# Fitting a Helical Minibinder to Cytochrome c

Target, cytochrome c from Candidatus Rokubacteria bacterium: MGIWLGLAASASAQGVGDGLDDGRKVFFAQGCYGCHRLGVAGTPIAHDLSHVGRKYSEADLARWLRDPVMQKPTAHMPRLALTEQEIRALAKYLASLR
Starting binder, an 89-residue minibinder: QNEKELIFIRNPRFALRFARLRFRQLRRNGTPEDIRHMLRHIKRMIRYIRKQMKGMSPKNQKEVRKIIREFRKVDRKLRRLLRRKKRQQ

The two are predicted to dock like this:
């Protein structure tokens, strides 16, 4: 028997918390550390996200997450398969990083 | 320490997934400039991964080398795509 609940659990960004915990979970689960540095963790190849909320609003970050190439044609970050709930949670989390 | 190595293998696996996804998007509607930017990104990523793997166990280095080979495949695909897109300009 397959692990159908496991797939649902991996999409656990169902908005139970205040949005910061959910966004932090999405950040890790979606692999953002694979290309980005956050504090002392991650990978220093793409933009450092440690203080990204100082530069961009939550709305700006949500727009970027929906389609980075539309915002910057030279972006090497792909459009990710994120749900709107995941985008909102992630944008709220990133905006809090001041 | 073993935790650091596990995270180091996890991170480049995600980066490879993103590189493959970006390649598919660039094939569809990328410009030569977009492709050149991605090639620079992949070069920087490979350089970083090779530096980070030096302190790993032989088993984990073997896994990382597999990931690097996959990045090189994406690089070759991007270079072929760049030639094709330049002809279309």
């Amino acid at each position: 028997m397959g692990i159908w609940l496991g797939l649902a659990a991996s999409a656990s960004a169902q908005g139970v918390g205040d949005g910061l915990d959910d966004g932090r979970k999405v950040f890790f689960a979606q692999g953002c550390y694979g290309c980005h540095r956050l504090g002392v963790a991650g990978t220093p190849i793409a933009h450092d996200l440690s203080h990204v909320g100082r530069k961009y609003s939550e709305a700006d970050l949500a727009r970027w997450l929906r389609d980075p190439v539309m915002q910057k044609p030279t972006a090497h970050m792909p459009r990710l398969a994120l749900t709107e709930q995941e985008i909102r949670a992630l944008a709220k989390y990133l905006a809090s990083l001041r | 320490q073993n935790e650091k190595e596990l995270i180091f293998i996890r991170n480049p696996r995600f980066a490879l997934r993103f590189a493959r996804l970006r390649f598919r998007q660039l094939r569809r509607n990328g410009t030569p400039e977009d492709i050149r930017h991605m090639l620079r990104h992949i070069k920087r990523m490979i350089r970083y991964i090779r530096k980070q793997m030096k302190g790993m166990s032989p088993k984990n280095q073997k896994e990382v080398r597999k990931i690097i080979r996959e990045f090189r495949k994406v690089d070759r695909k991007l270079r072929r795509l760049l030639r094709r897109k330049k002809r279309q300009q």

Structures and binding outcomes here are all computed predictions, not laboratory measurements.

## Helix 1 along G31 and P78, with helix 2 alongside

The first mutant carries two substitutions in binder helix 1, F to Y at position 14 and Q to R at position 25. Their joint effect on binding is predicted to be strongly negative, so the starting design remains the parent, meaning the best design so far. In the parent, F14 lies against the target's Q30 and G31, while Q25 touches P78 and hydrogen-bonds to the backbone of R79. The model finds no reliable placement for the mutant, so its new contacts can't be read. One plausible problem is that R25 brings a positive charge close to the target's own R79.

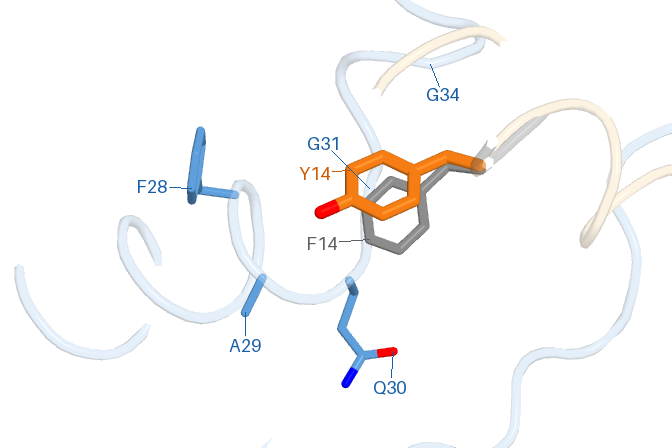
Binder F14Y near target residues F28, A29, Q30, G31 and G34, with the old side chain gray, the new one orange, the target blue, and the variant laid onto the earlier design's pose. These views use one predicted model apiece and draw its polar contacts as dashes; the description keeps to bonds found in a majority of the models.

The next mutant repeats Q to R at position 25 and adds three substitutions in helix 2: E to R at 33, D to P at 34 and Y to E at 48. The predicted effect on binding is detrimental, and by a wide margin; the parent is unchanged. Y48 had covered the target's T43, P44 and I45, and E33 had rested on T74. A charged glutamate is probably a poor replacement for an aromatic ring beside P44 and I45, but four changes at once leave the blame shared.

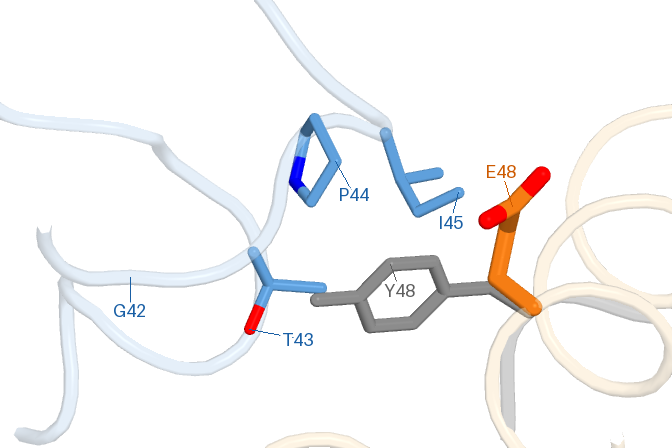
Binder Y48E near target residues G42, T43, P44 and I45, laid onto the earlier design's pose.

Back in helix 1, another mutant combines F to M at position 18 with R to K at position 22. Predicted binding drops sharply, and the parent stays. F18 had sat against the target's G31, P78 and L80, while R22 had hydrogen-bonded to the backbone of A75 and touched H76 and P78. Methionine is still greasy but lacks the aromatic ring, which may matter here. The pair doesn't show which change does the damage.

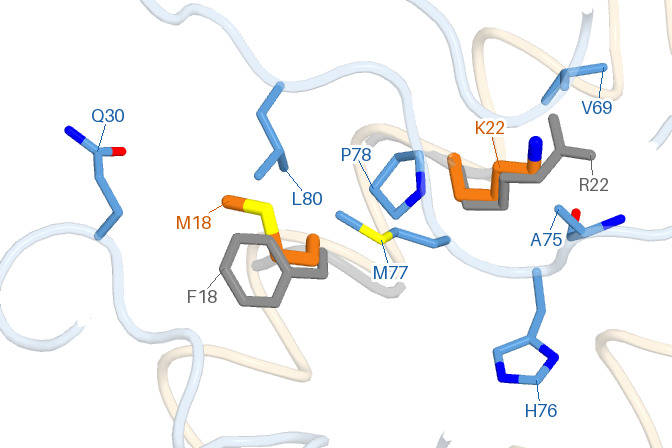
Binder R22K and F18M near target residues Q30, V69, A75, H76, M77, P78 and L80, laid onto the earlier design's pose.

Position 18 changes again, this time F to Q, together with D to T at position 34. This variant is predicted to bind the target worse, though only probably so, and it isn't carried forward. Q18 gains a hydrogen bond to the backbone of the target's Q30 and keeps P78, but gives up G31 and L80. T34 now rests on T74, which D34 only grazed. Elsewhere, R10 loses its hold on F28. The polar side chain likely gives up more greasy contact than its new bond repays.

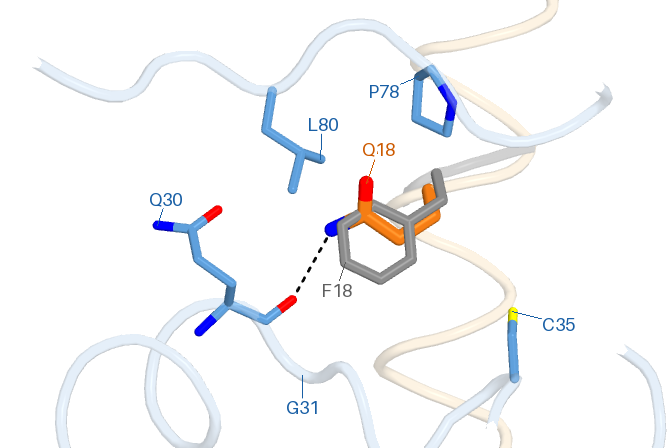
Binder F18Q near target residues Q30, G31, C35, P78 and L80.

A four-part mutant follows: F to Y at positions 14 and 18, R to V at 44 and Y to R at 48. Computationally, this binder compares very unfavorably with the parent, which is kept. The two tyrosines stay aromatic but put a polar hydroxyl on rings that had lain against G31. At 48, arginine replaces the ring over T43, P44 and I45, and R44 had also touched I45. With no dependable pose, the four effects can't be separated.

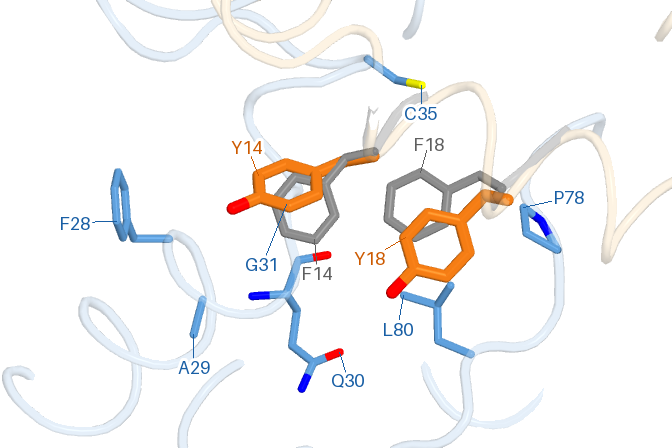
Binder F18Y and F14Y near target residues F28, A29, Q30, G31, C35, P78 and L80, laid onto the earlier design's pose.

One substitution stands alone in the next mutant: L to R at position 21. The predicted interaction with the target is far weaker than the parent's, so the parent holds. L21 has one listed contact, the target's P78. Because nothing else changes, the loss belongs to this position. Arginine likely fails because it swaps a greasy side chain for a charged one against a nonpolar proline.

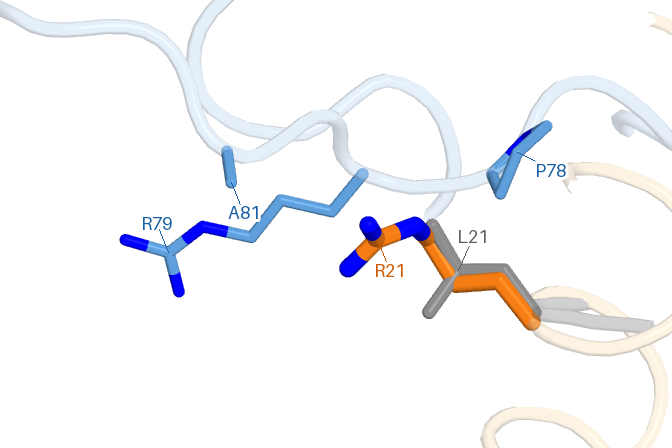
Binder L21R near target residues P78, R79 and A81, laid onto the earlier design's pose.

The next mutant changes R to N at position 10, F to H at 14, R to S at 22 and Y to F at 48. Its effect on binding is predicted to be strongly negative, and the parent remains. R10 had hydrogen-bonded to the backbone of the target's F28, and R22 to that of A75; the shorter asparagine and serine may not reach as far. F48 keeps the ring and loses only the hydroxyl, so it is the mildest change of the four, but its own effect stays hidden in the group.

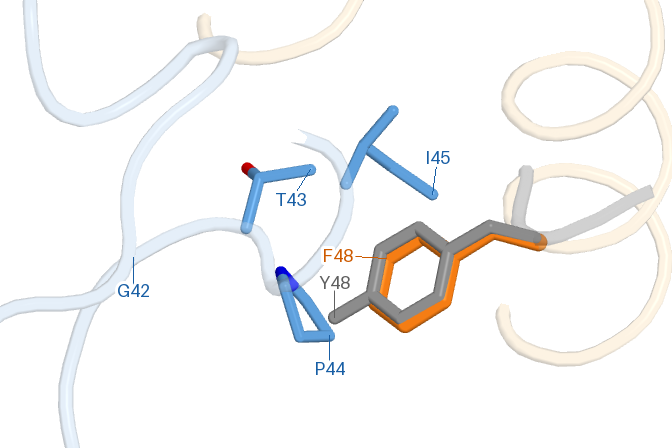
Binder Y48F near target residues G42, T43, P44 and I45, laid onto the earlier design's pose.

## Helix 2 between I45 and H76

Attention shifts to helix 2, where a single substitution turns R to K at position 44. Its predicted effect on binding is favorable, and this mutant becomes the new parent. R44 had rested on the target's I45, and K44 makes only slight contact there. Positive charge is preserved, but the contacts don't explain the gain.

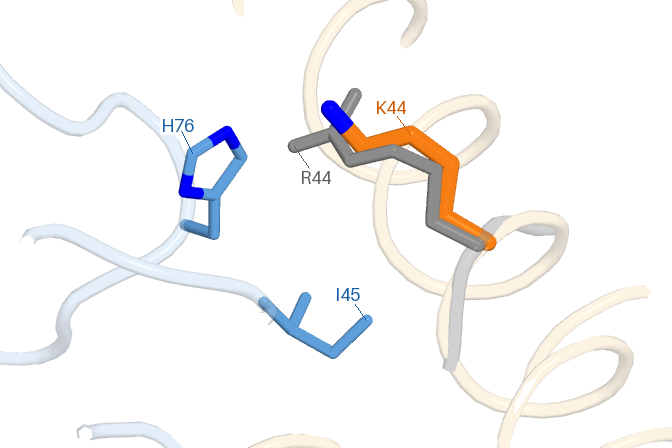
Binder R44K near target residues I45 and H76.

From that parent, a mutant brings in two phenylalanines, R to F at position 10 and H to F at position 41. Predicted binding falls steeply, so the parent is retained. R10 gives up a side chain that had bonded to the backbone of F28, and phenylalanine cannot make that hydrogen bond. H41 had touched the target's H76. The pose is too uncertain to show what F41 does, and the pair does not separate the two effects.

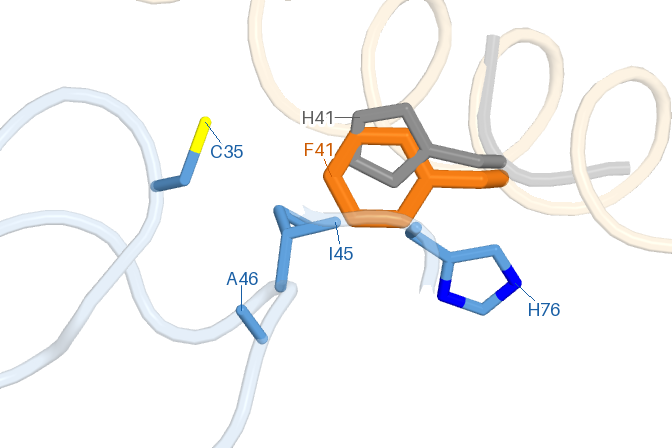
Binder H41F near target residues C35, I45, A46 and H76.

Position 41 takes the same H to F substitution in the next mutant, now paired with M to Q at position 38. This variant is predicted to bind the target better and becomes the parent. F41 spreads from H76 onto C35, I45 and A46, a greasy patch that should suit an aromatic ring. Q38, like M38, only brushes H76. The contacts point to F41, though the two changes were not tested apart.

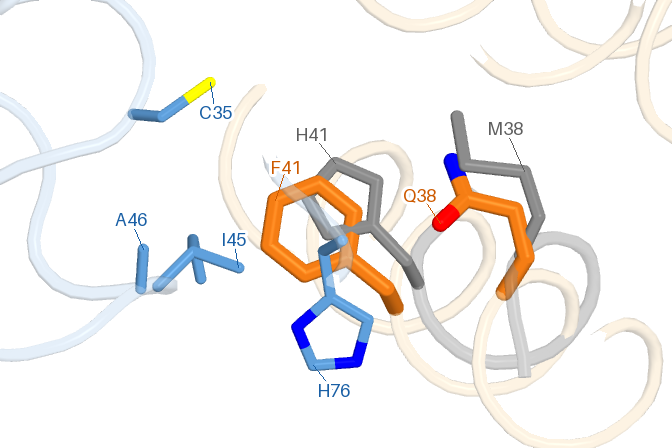
Binder H41F and M38Q near target residues C35, I45, A46 and H76.

Next come R to N at position 10 and M to V at position 45. By computation, the binder fares far worse than the parent, which stays in place. N10 no longer holds the target steadily, and V45 keeps I45 but loses C35 and T43. F41 also lets go of C35 and A46, while K44 gains a hydrogen bond to the backbone of I45. Shorter side chains at both positions probably give up reach, and that one new bond does not make up for it.

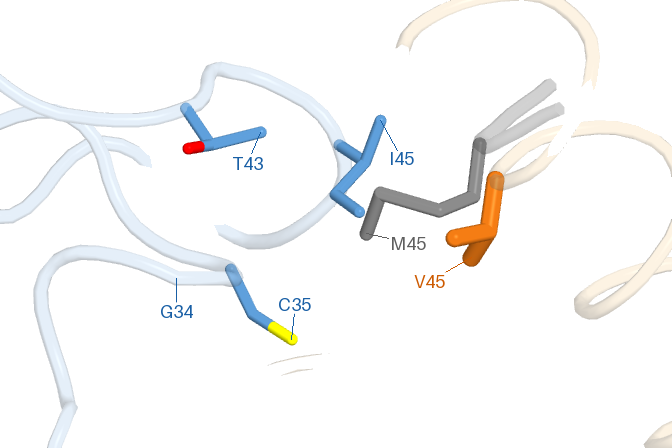
Binder M45V near target residues G34, C35, T43 and I45.

The same position is then tested alone, M to H at 45. The predicted interaction roughly matches the parent's, and the parent is kept. H45 hydrogen-bonds to the backbone of the target's G34 and still touches C35 and I45, though not T43. K44 gains its bond to the backbone of I45, while F41 loses C35. Polar gains and lost contact may roughly cancel.

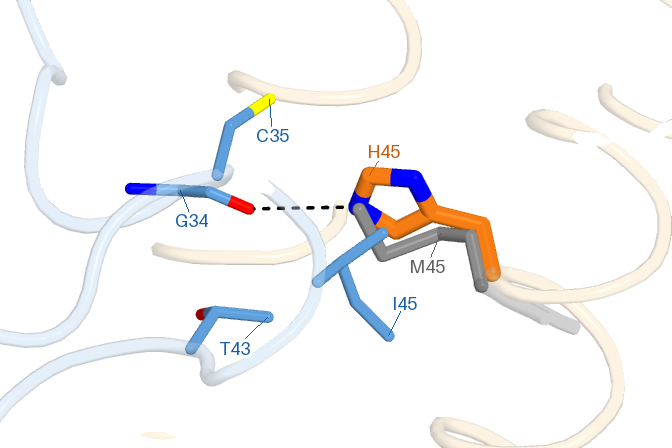
Binder M45H near target residues G34, C35, T43 and I45.

## Helix 1 beside F28, C35 and A75

Four substitutions come together in the next mutant: R to Y at position 10, N to Q at 11, Q to I at 25 and Q to I at 38. Their combined effect on binding is predicted to be strongly negative, and the parent does not change. R10 had bonded to the backbone of F28, N11 had lain against the target's Y33 and G34, and Q25 had touched P78. Replacing three polar or charged side chains with greasier ones may cost the interface, but no single change can be blamed.

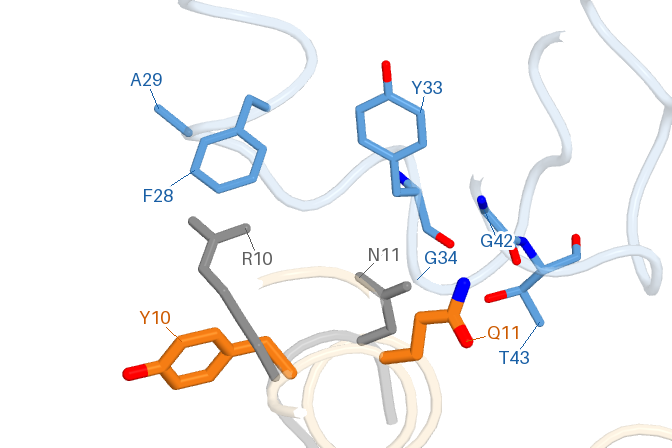
Binder N11Q and R10Y near target residues F28, A29, Y33, G34, G42 and T43, laid onto the earlier design's pose.

Another mutant combines A to G at position 15, R to K at 22, M to H at 45 and, in helix 3, R to K at 72. The predicted effect is favorable, and all four are carried forward. K22 keeps its hydrogen bond to the backbone of A75, loses the one to P73 and touches H76 and P78. K44 bonds to the backbone of I45, and Q25 now reaches R79. H45 keeps only I45, F41 loses C35, and residue 72 has no steady target contact. Since H45 alone was neutral, the gain probably lies in the other changes or the combination.

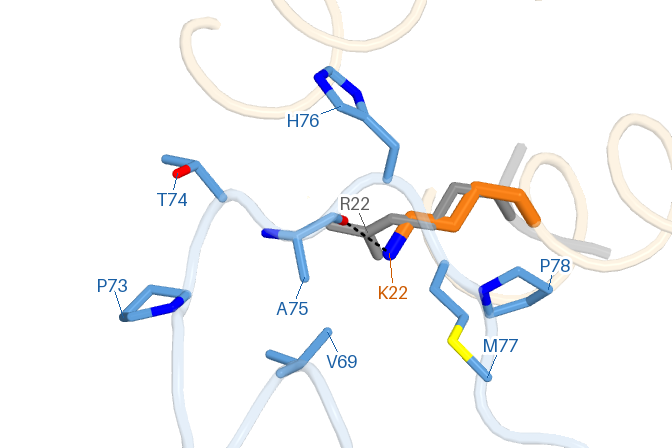
Binder R22K near target residues V69, P73, T74, A75, H76, M77 and P78.

The new glycine is tested directly, with G to V at position 15. Predicted binding drops heavily, and the parent stays. G15 skims the target's G34 and C35. With only this change made, the likeliest reason is size: valine's bulkier side chain may not fit where the helix passes so close.

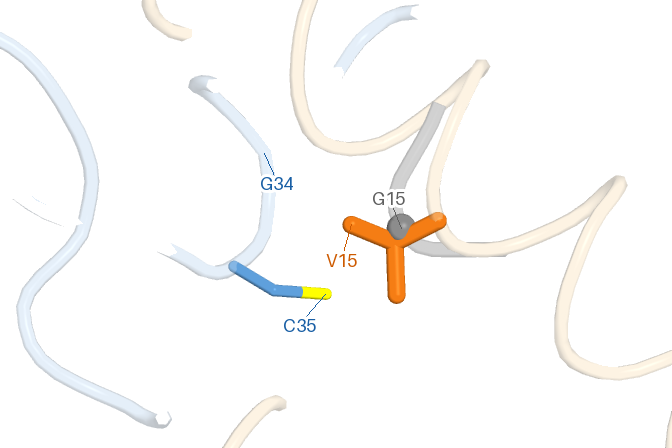
Binder G15V near target residues G34 and C35.

The next mutant pairs K to Q at position 22 with Q to Y at position 38. This variant is predicted to bind the target much worse, leaving the parent as it was. Yet Q22 hydrogen-bonds to the backbones of A75 and H76 and still touches P78, while Y38 trades a hydrogen bond with H76 for packing against it. These contacts do not account for so large a loss.

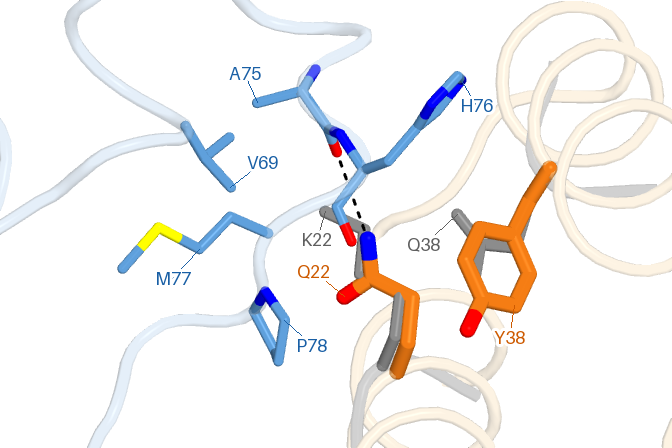
Binder K22Q and Q38Y near target residues V69, A75, H76, M77 and P78.

## The loops around T43 and T74

Two substitutions next fall near the target's threonines, P to Q at position 12 and D to S at position 34. Computationally, this binder compares favorably with the parent and replaces it. Q12 forms a hydrogen bond with T43, where P12 had no steady contact. S34, like D34, merely grazes P73 and T74, while nearby E33 now rests on T74. The new polar contact at 12 is a likely contributor, but the pair was not split.

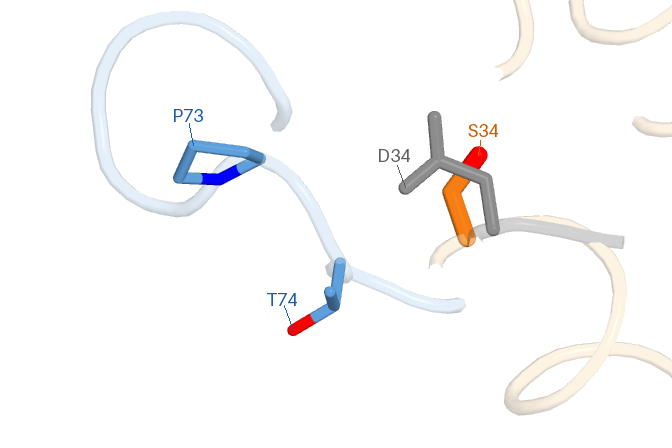
Binder D34S near target residues P73 and T74.

The last mutant carries H to S at position 37. Its predicted interaction with the target is about as strong as the parent's, so the parent is kept. H37 had rested on T74; S37 leaves it and hydrogen-bonds to H76 through both its backbone and its side chain, while Q38 settles against H76. The small polar serine seems to exchange one modest set of contacts for another.

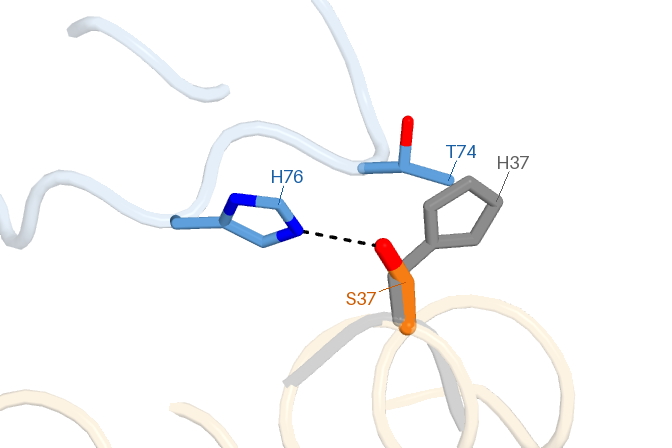
Binder H37S near target residues T74 and H76.

The overall best is therefore the mutant with P12Q and D34S added, predicted to bind far better than the starting design.

Final binder: QNEKELIFIRNQRFGLRFARLKFRQLRRNGTPESIRHQLRFIKKHIRYIRKQMKGMSPKNQKEVRKIIREFKKVDRKLRRLLRRKKRQQ

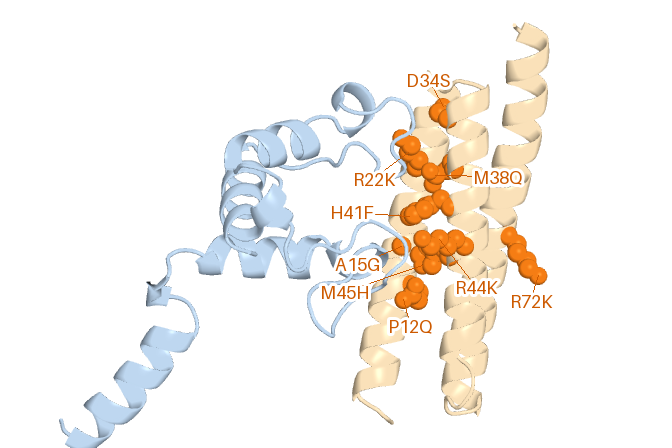
The whole final complex, with the target pale blue, the binder pale orange, and side chains that differ from the start shown as orange spheres.

## What this target wants from a binder

The predictions favor a greasy face on helix 1. Leucine at 21, against P78, has the clearest support, since arginine alone there is heavily penalized. Phenylalanine at 14 and 18 also looks best kept: every replacement tried lost ground, though always alongside other changes. Position 15 needs something small, and valine is strongly disfavored.

Around that face, the predictions favor side chains that can bond to the target's backbone: arginine at 10 for F28, lysine at 22 for A75 and glutamine at 25 for R79. Alternatives at 10 and 25 failed only in groups. At 22, lysine appears in both a losing and a winning combination, so its own value is unsettled.

On helix 2, phenylalanine at 41 suits the patch of I45, A46 and H76, provided R10 is left in place; its one failure came alongside the loss of that arginine. Lysine at 44 is favored on its own evidence. Tyrosine at 48 is worth keeping over T43, P44 and I45, though its replacements were never tested alone. Positions 37 and 45 are more forgiving, as serine and histidine, respectively, were neutral there. Glutamine at 12 is a promising partner for T43, with its credit shared with serine at 34.

What the predictions advise against is charge pressed onto P78, bulk at position 15, and trading away the aromatic rings or R10.